The target is a GYD domain-containing protein, and the site in question is a largely hydrophobic patch where helices lie beside the edge of a β-sheet. The binder is a miniprotein of 79 residues. Nothing here is measured: the structures are computed, and each change in binding reflects how a structure prediction model rates that variant's interface.

Target sequence: MLFMSLLSPKGKGREAIDYLKRLKAPKGITIHDVYVTIGRYDGVVVFEAPTPKTAMSFVVDVGIKTGYLIETLSAVPAKEV

Starting binder sequence: HGPFEFEFEFESADEMARYILNQMRQLATFAELDGDRELRAAVREARREFRSQDPDEDELREYFEQLREFFRAFMDSDQ

A model of the two together, with the target as the first chain:
């Protein structure tokens, strides 16, 4: 299952960016891309997980470790619909 | 080390409230993707009730415990 997590940091620019640079996939997660963004969000993580439970565990853990508020989208590549 | 199993320290009531609302929203999304319509509905109702109130510190702690219970129900459910 493909996901996009939109990251809203608590105003910690450098620390948040450094974390995104070092973000590693735990067991079961495949990270496709990590973006630093400008605008409403400071980052986007594109990843795959085998189940919604594995995805939720990853997202909650990232949020706890970073202080990000996270909004997660289920995604399908546009060419596949 | 499961999520929500360690103590959070929030700098303010507003910070705690935003975190709870955000986590309930995410949990409802993941419950829907997992096919747990009853849990999704229960989480969404609790979140709606939360947004309609101005909870004090004790009520915030109760909502946080409810969030923990929703998360446990999600992780323990069959698909």
């Amino acid at each position: 299952m493909l996901f996009m997590s939109l990251l809203s940091p608590k105003g910690k620019g450098r620390e948040a960016i450094d974390y995104l640079k070092r973000l590693k996939a735990p067991k079961g997660i495949t990270i496709h891309d990590v973006y630093v963004t400008i605008g409403r969000y400071d980052g986007v993580v594109v990843f795959e997980a085998p189940t919604p439970k594995t995805a939720m565990s990853f997202v909650v853990d990232v949020g706890i470790k970073t202080g990000y508020l996270i909004e997660t989208l289920s995604a399908v590549p546009a060419k596949e619909v | 080390h499961g999520p929500f199993e360690f103590e959070f320290e929030f700098e303010s009531a507003d910070e705690m409230a935003r975190y709870i609302l955000n986590q309930m929203r995410q949990l409802a999304t993941f419950a829907e993707l997992d096919g747990d319509r009853e849990l999704r509905a229960a989480v969404r109702e609790a979140r709606r009730e939360f947004r309609s109130q101005d909870p004090d510190e004790d009520e915030l702690r109760e909502y946080f415990e409810q969030l923990r219970e929703f998360f446990r129900a999600f992780m323990d459910s069959d698909q």

On the target, the site comprises a helical face running from Pro52 to Ile64, the strand residues Met1, Phe3, Ile70, Glu71, Thr72 and Ser74, and the loop residues Lys10 and Leu69. The binder's first helix lies along the sheet edge, its third helix meets Pro52, Lys53 and Met56, and its N-terminal segment covers Val60 and Ile64. Every substitution is made in the binder, and each mutant is built on and compared with the running best, initially the starting design.

Grafting Phe4Trp and Phe71Ile onto the running best is predicted to loosen its grip on the target greatly. Phe4, in the N-terminal loop, rests on target Val60, and Phe71, in the third helix, on target Met56. Their replacements only graze these partners, and binder Pro3 and Gln26 lose contact with Val60 and Met56, respectively. Hydrophobic character alone seems insufficient without a matching shape.

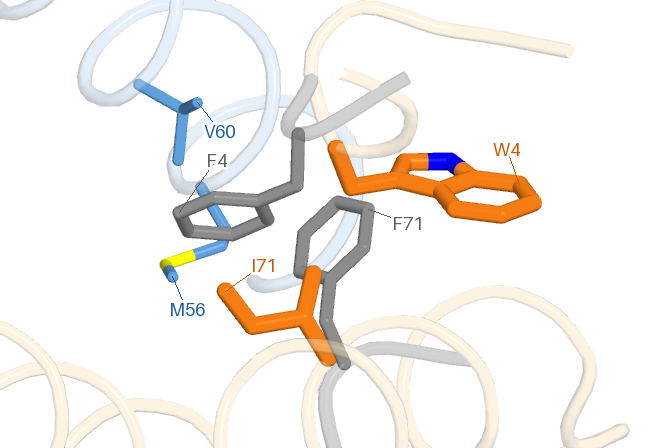
Phe71Ile and Phe4Trp beside target Met56 and Val60, with old side chains gray, new ones orange and target residues blue. These views use one predicted model apiece and draw its polar contacts as dashes; the text follows the consensus of the predictions, so the two can differ.

When introduced into this binder, Glu15Gly and Met75Lys severely impair predicted binding. Glu15, in the first helix, only brushes target Lys10, and glycine gives up even that while probably weakening the helix. Met75, in the third helix, lies against target Lys53, which the new lysine hardly reaches, plausibly because like charges repel.

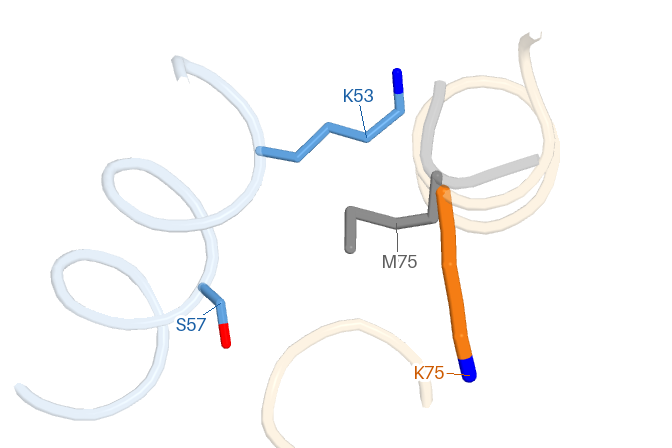
Met75Lys with target Lys53 and Ser57.

If Pro3Met and Leu33Tyr are introduced, the computed verdict is impairment. Met3 adds target Ser57 to the proline's contact with Val60. Tyr33, in the first helix, keeps the leucine's contacts with target Pro52 and Ser74, reaches Phe3 and hydrogen-bonds to the Ser74 backbone. Binder Gln26 slips off Met56, but the contacts otherwise leave the decline unexplained.

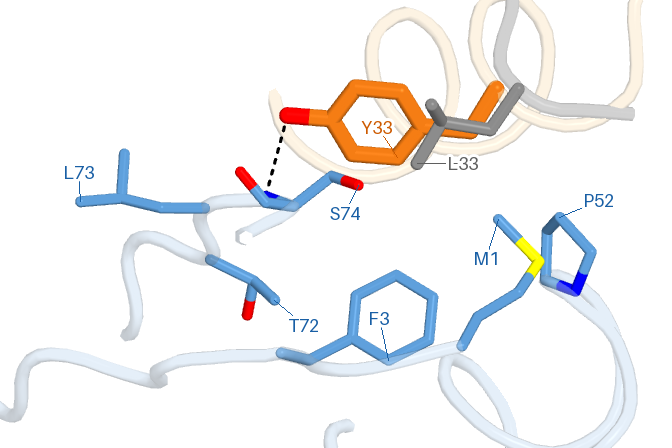
Leu33Tyr with target Phe3, Pro52 and Ser74.

Adding Gln26Asn and Leu33Met is predicted to weaken the binder's hold sharply. Gln26, in the first helix, touches target Met56 and Ile70 and hydrogen-bonds to Thr72; the shorter asparagine makes only a hydrogen bond to the Ile70 backbone. Met33 retains the leucine's partners and adds Phe3, while binder Ser77 loses its backbone bond to Lys53. Lost reach at position 26 is a likely contributor.

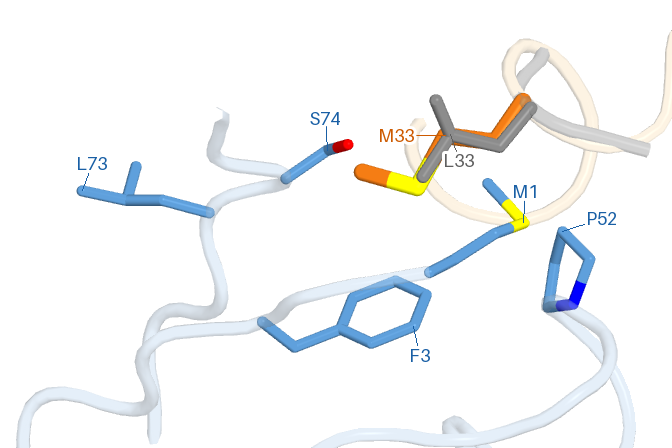
Leu33Met with target Phe3, Pro52 and Ser74.

Introduced together, Asn22Asp, Arg25Met and Leu33Glu greatly impair modelled binding, leaving no reliable placement of the binder. In the running best, Asn22 touches target Leu69 and hydrogen-bonds to the Ile70 backbone, and Arg25 forms a salt bridge with Glu71. Aspartate lacks the amide donor, methionine lacks the charge, and glutamate would bring a charge against target Pro52. Any of these could be responsible.

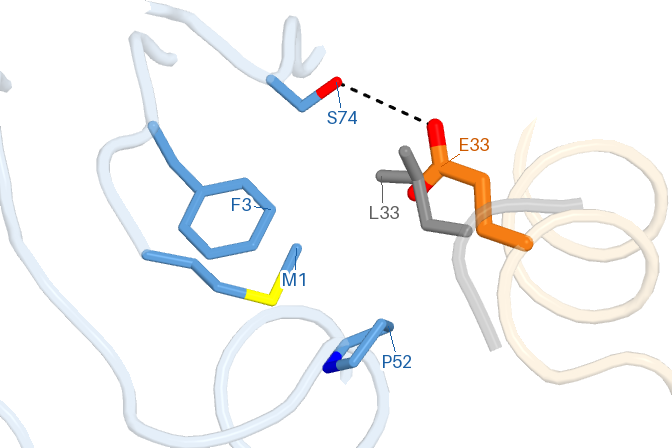
Leu33Glu with target Phe3, Pro52 and Ser74.

With Asn22Ser and Phe30Met, the predicted verdict is impairment. Ser22 preserves the bond to the Ile70 backbone but no longer reaches Leu69. Phe30, in the first helix, occupies a pocket formed by target Phe3, Pro52, Ala55, Met56 and Thr72, and methionine touches all the same residues. The visible loss is thus at position 22, although a flexible chain may also fill the pocket differently from a ring.

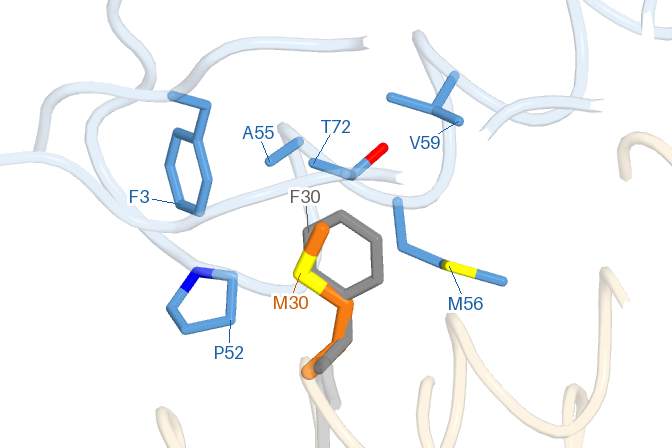
Phe30Met among target Phe3, Pro52, Ala55, Met56 and Thr72.

Grafting Phe8Gln, Arg18Lys and Gln26Glu onto the running best improves its predicted grip. Gln8, in the binder's first strand, still rests on target Ile64, and Lys18, like the arginine, only skims Leu69. Glu26 exchanges Met56 and Ile70 for Glu71 and Thr72, hydrogen-bonding to both the backbone and side chain of Thr72. A carboxylate is well suited to accept such bonds, though its contribution is not isolated. Binder Tyr19 also gains contact with Leu69, and Arg25 bonds to the Ile70 backbone. All three substitutions are carried forward in the new running best.

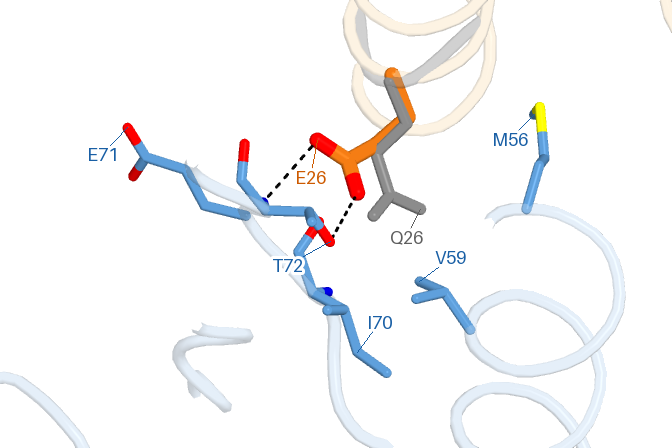
Gln26Glu with target Met56, Ile70, Glu71 and Thr72.

When introduced into this binder, Gln8Pro, Phe30Met and Ala31Glu severely impair predicted binding, and no dependable complex emerges. Proline removes a backbone donor from the strand beside target Ile64, and methionine replaces the ring in the pocket. Ala31 makes no lasting contact with the target, but a larger, charged residue next to position 30 might disturb the binder's own packing.

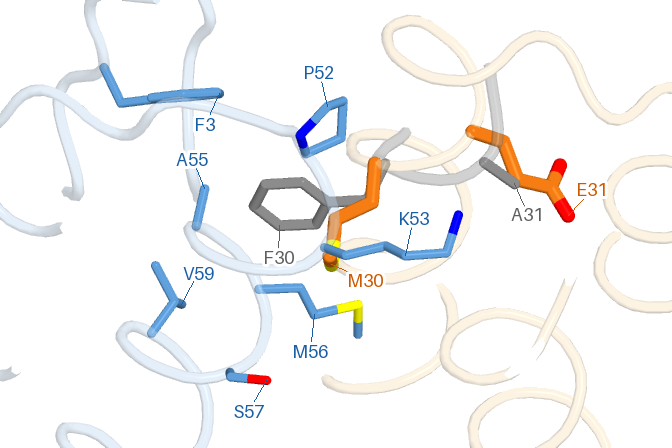
Phe30Met and Ala31Glu, overlaid on the earlier design's pose, near target Pro52, Lys53 and Met56.

If Lys18Arg and Phe30Met are introduced, the computed verdict is essentially no change, and neither is kept. Arg18, in the first helix, trades a glancing contact with Leu69 for a position near the like-charged target Lys10. Met30 again preserves the pocket contacts, and binder Glu26 gains Met56. Methionine therefore appears tolerable here, suggesting that the earlier declines involving it owe much to its companions.

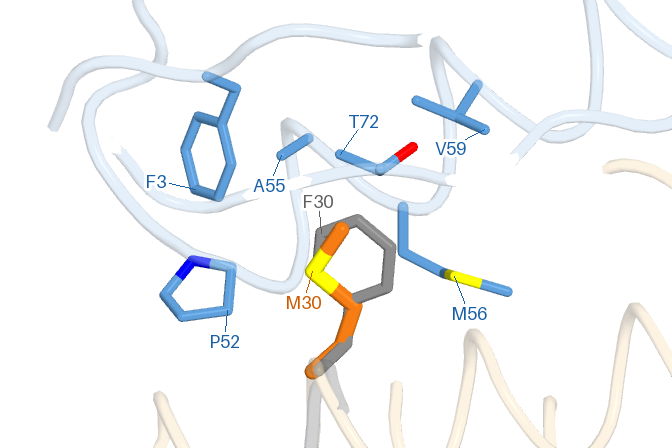
Phe30Met with target Phe3, Pro52, Ala55, Met56 and Thr72.

Placing Glu26Asp and Phe74Lys in the running best is predicted to loosen its grip drastically, and the binding mode becomes uncertain. Aspartate keeps the charge but may be too short to bond with target Thr72. Phe74, in the third helix, covers target Pro52, Lys53 and Met56, so lysine would both remove a hydrophobic ring and set a positive charge beside Lys53.

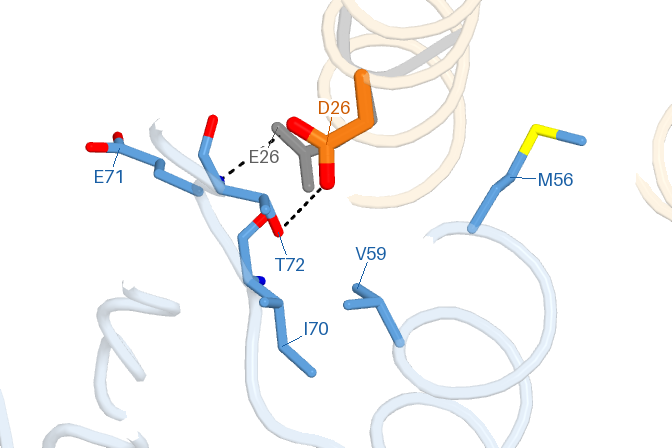
Glu26Asp with target Ile70, Glu71 and Thr72.

Introduced together, Gln8Pro and Arg25Gly have no appreciable effect on predicted binding and are not retained. Pro8 only grazes target Ile64, and Gly25 abandons the arginine's contact with Glu71 and its bond to the Ile70 backbone. These contacts seem dispensable. Since Gln8Pro and Phe30Met have each now appeared in a neutral mutant, Ala31Glu, or the combination itself, is the likelier cause of their earlier joint decline.

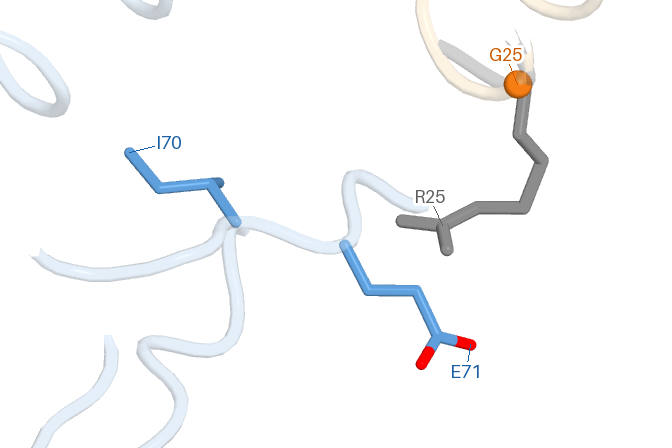
Arg25Gly with target Ile70 and Glu71.

With Tyr19Phe and Leu33Asn, the verdict is a large predicted impairment, with no trustworthy docked arrangement. Tyr19, in the first helix, leans on target Leu69, and phenylalanine removes only its hydroxyl. Leu33 by now touches target Phe3 as well as Pro52 and Ser74. A small polar amide would cover this mostly nonpolar surface poorly, making it the more plausible cause.

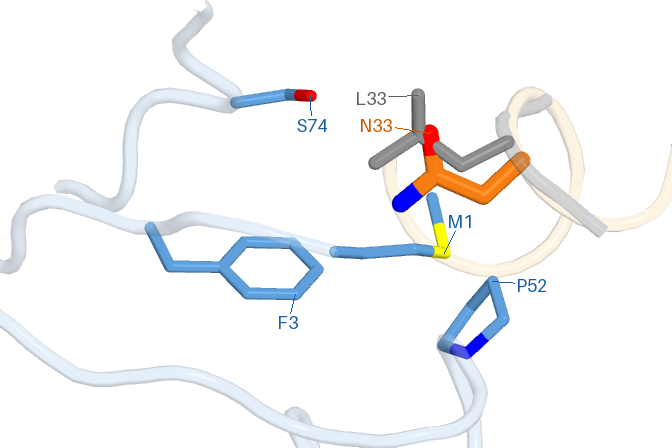
Leu33Asn, overlaid on the earlier design's pose, with target Phe3, Pro52 and Ser74.

Grafting Glu15Lys, Lys18Glu and Leu33Lys onto the running best greatly loosens its modelled grip, again without a credible placement. In the running best Glu15 forms a salt bridge with target Lys10, which lysine would turn into a repulsion. Glu18 reverses a charge at the margin near Leu69, and Lys33 would put a charge against Phe3 and Pro52. The effects cannot be separated.

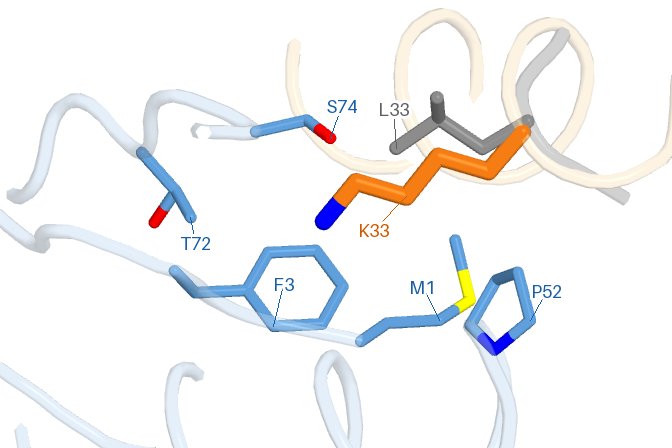
Leu33Lys, overlaid on the earlier design's pose, with target Phe3, Pro52 and Ser74.

When introduced into this binder, Asn22Met and Glu26Ala severely impair predicted binding and leave the complex poorly defined. Neither new side chain can reproduce the hydrogen bonds that Asn22 makes to the target's Ile70 backbone and Glu26 makes to Thr72. The exposed strand edge appears to need polar partners.

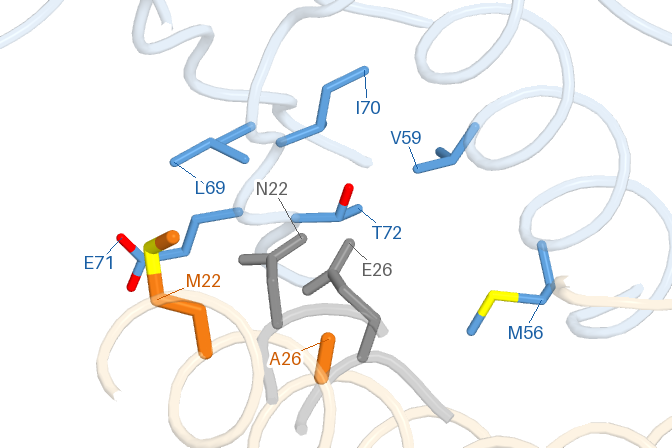
Glu26Ala and Asn22Met along target Leu69, Ile70, Glu71 and Thr72.

If Phe4Tyr and Phe74Ile are introduced, the computed verdict is severe impairment. Tyr4 leaves target Val60, and Ile74 retains Met56 but loses Pro52 and Lys53. Binder Gln8 also parts from Ile64, Arg25 loses its bond to Ile70, and Ser77 loses one to Lys53. A short, branched side chain probably cannot span the surface that Phe74 covers.

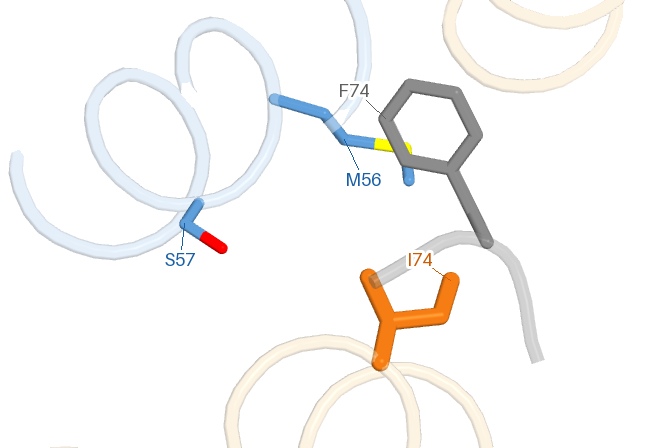
Phe74Ile with target Met56 and Ser57, the old binder overlaid on the new pose.

Adding Phe4Pro and Gln8Phe leaves the predicted grip about the same, and neither is kept. Pro4 and its neighbour Pro3 both lose target Val60, while Phe8 rests on Ile64 as the glutamine does. Unless the two effects cancel, the loop's contact with Val60 matters little, which points to Phe71Ile and Phe74Ile in the earlier mutants that altered position 4.

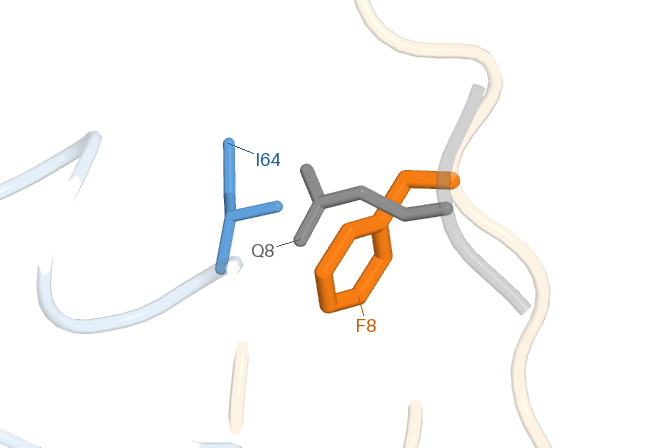
Gln8Phe with target Ile64.

Introduced together, Glu9Lys and Leu67Phe improve predicted binding. Position 9, in the first strand, stays clear of the target with either residue. Leu67, in the third helix, also makes no lasting contact, but the larger phenylalanine reaches target Met56, joining binder Leu27, Phe30, Phe71 and Phe74 around it. Fuller burial of this methionine is a reasonable explanation, although an indirect effect of Lys9 cannot be excluded. Both substitutions are carried forward.

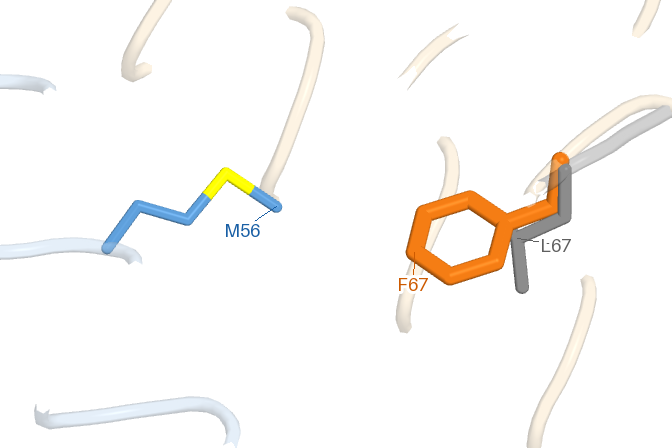
Leu67Phe with target Met56.

This mutant is the best design overall, differing from the start by Phe8Gln, Glu9Lys, Arg18Lys, Gln26Glu and Leu67Phe. Its interface is modelled with confidence, and it is predicted to bind far better than the starting design.

Final binder sequence: HGPFEFEQKFESADEMAKYILNQMRELATFAELDGDRELRAAVREARREFRSQDPDEDELREYFEQFREFFRAFMDSDQ

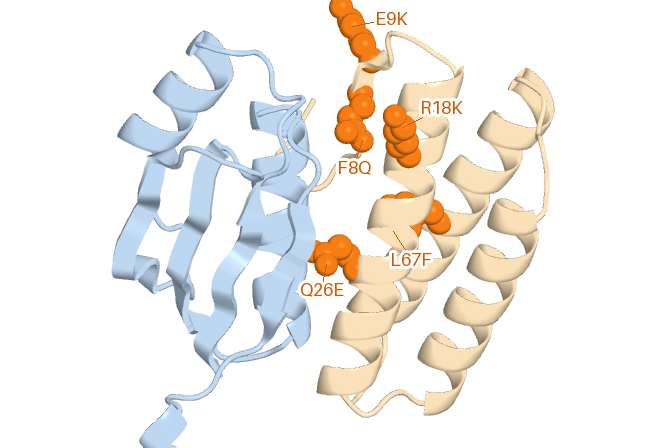
The whole final complex, with the target pale blue, the binder pale orange and the side chains that differ from the start as orange spheres.

The predictions favor a binder that encloses target Met56 in large hydrophobic side chains: phenylalanine at binder positions 67, 71 and 74, leucine at 27, and phenylalanine or possibly methionine at 30. They favor leucine at 33 against target Phe3 and Pro52, and Met75, Asp34 and Ser77 around target Lys53, the last two supplying a salt bridge and hydrogen bonds. Along the strand edge they favor polar groups of suitable length, with Asn22 bonding to the Ile70 backbone and Glu26 to Thr72. Binder positions 4, 8, 18 and 25 appear more permissive. Judging from mutants that all combine substitutions, the changes to avoid are shortening residue 26, replacing the rings at 71 and 74 with isoleucine, placing polar or charged groups at 33 or a glutamate at 31, and setting positive charge at 15, 74 or 75, close to the target's own lysines.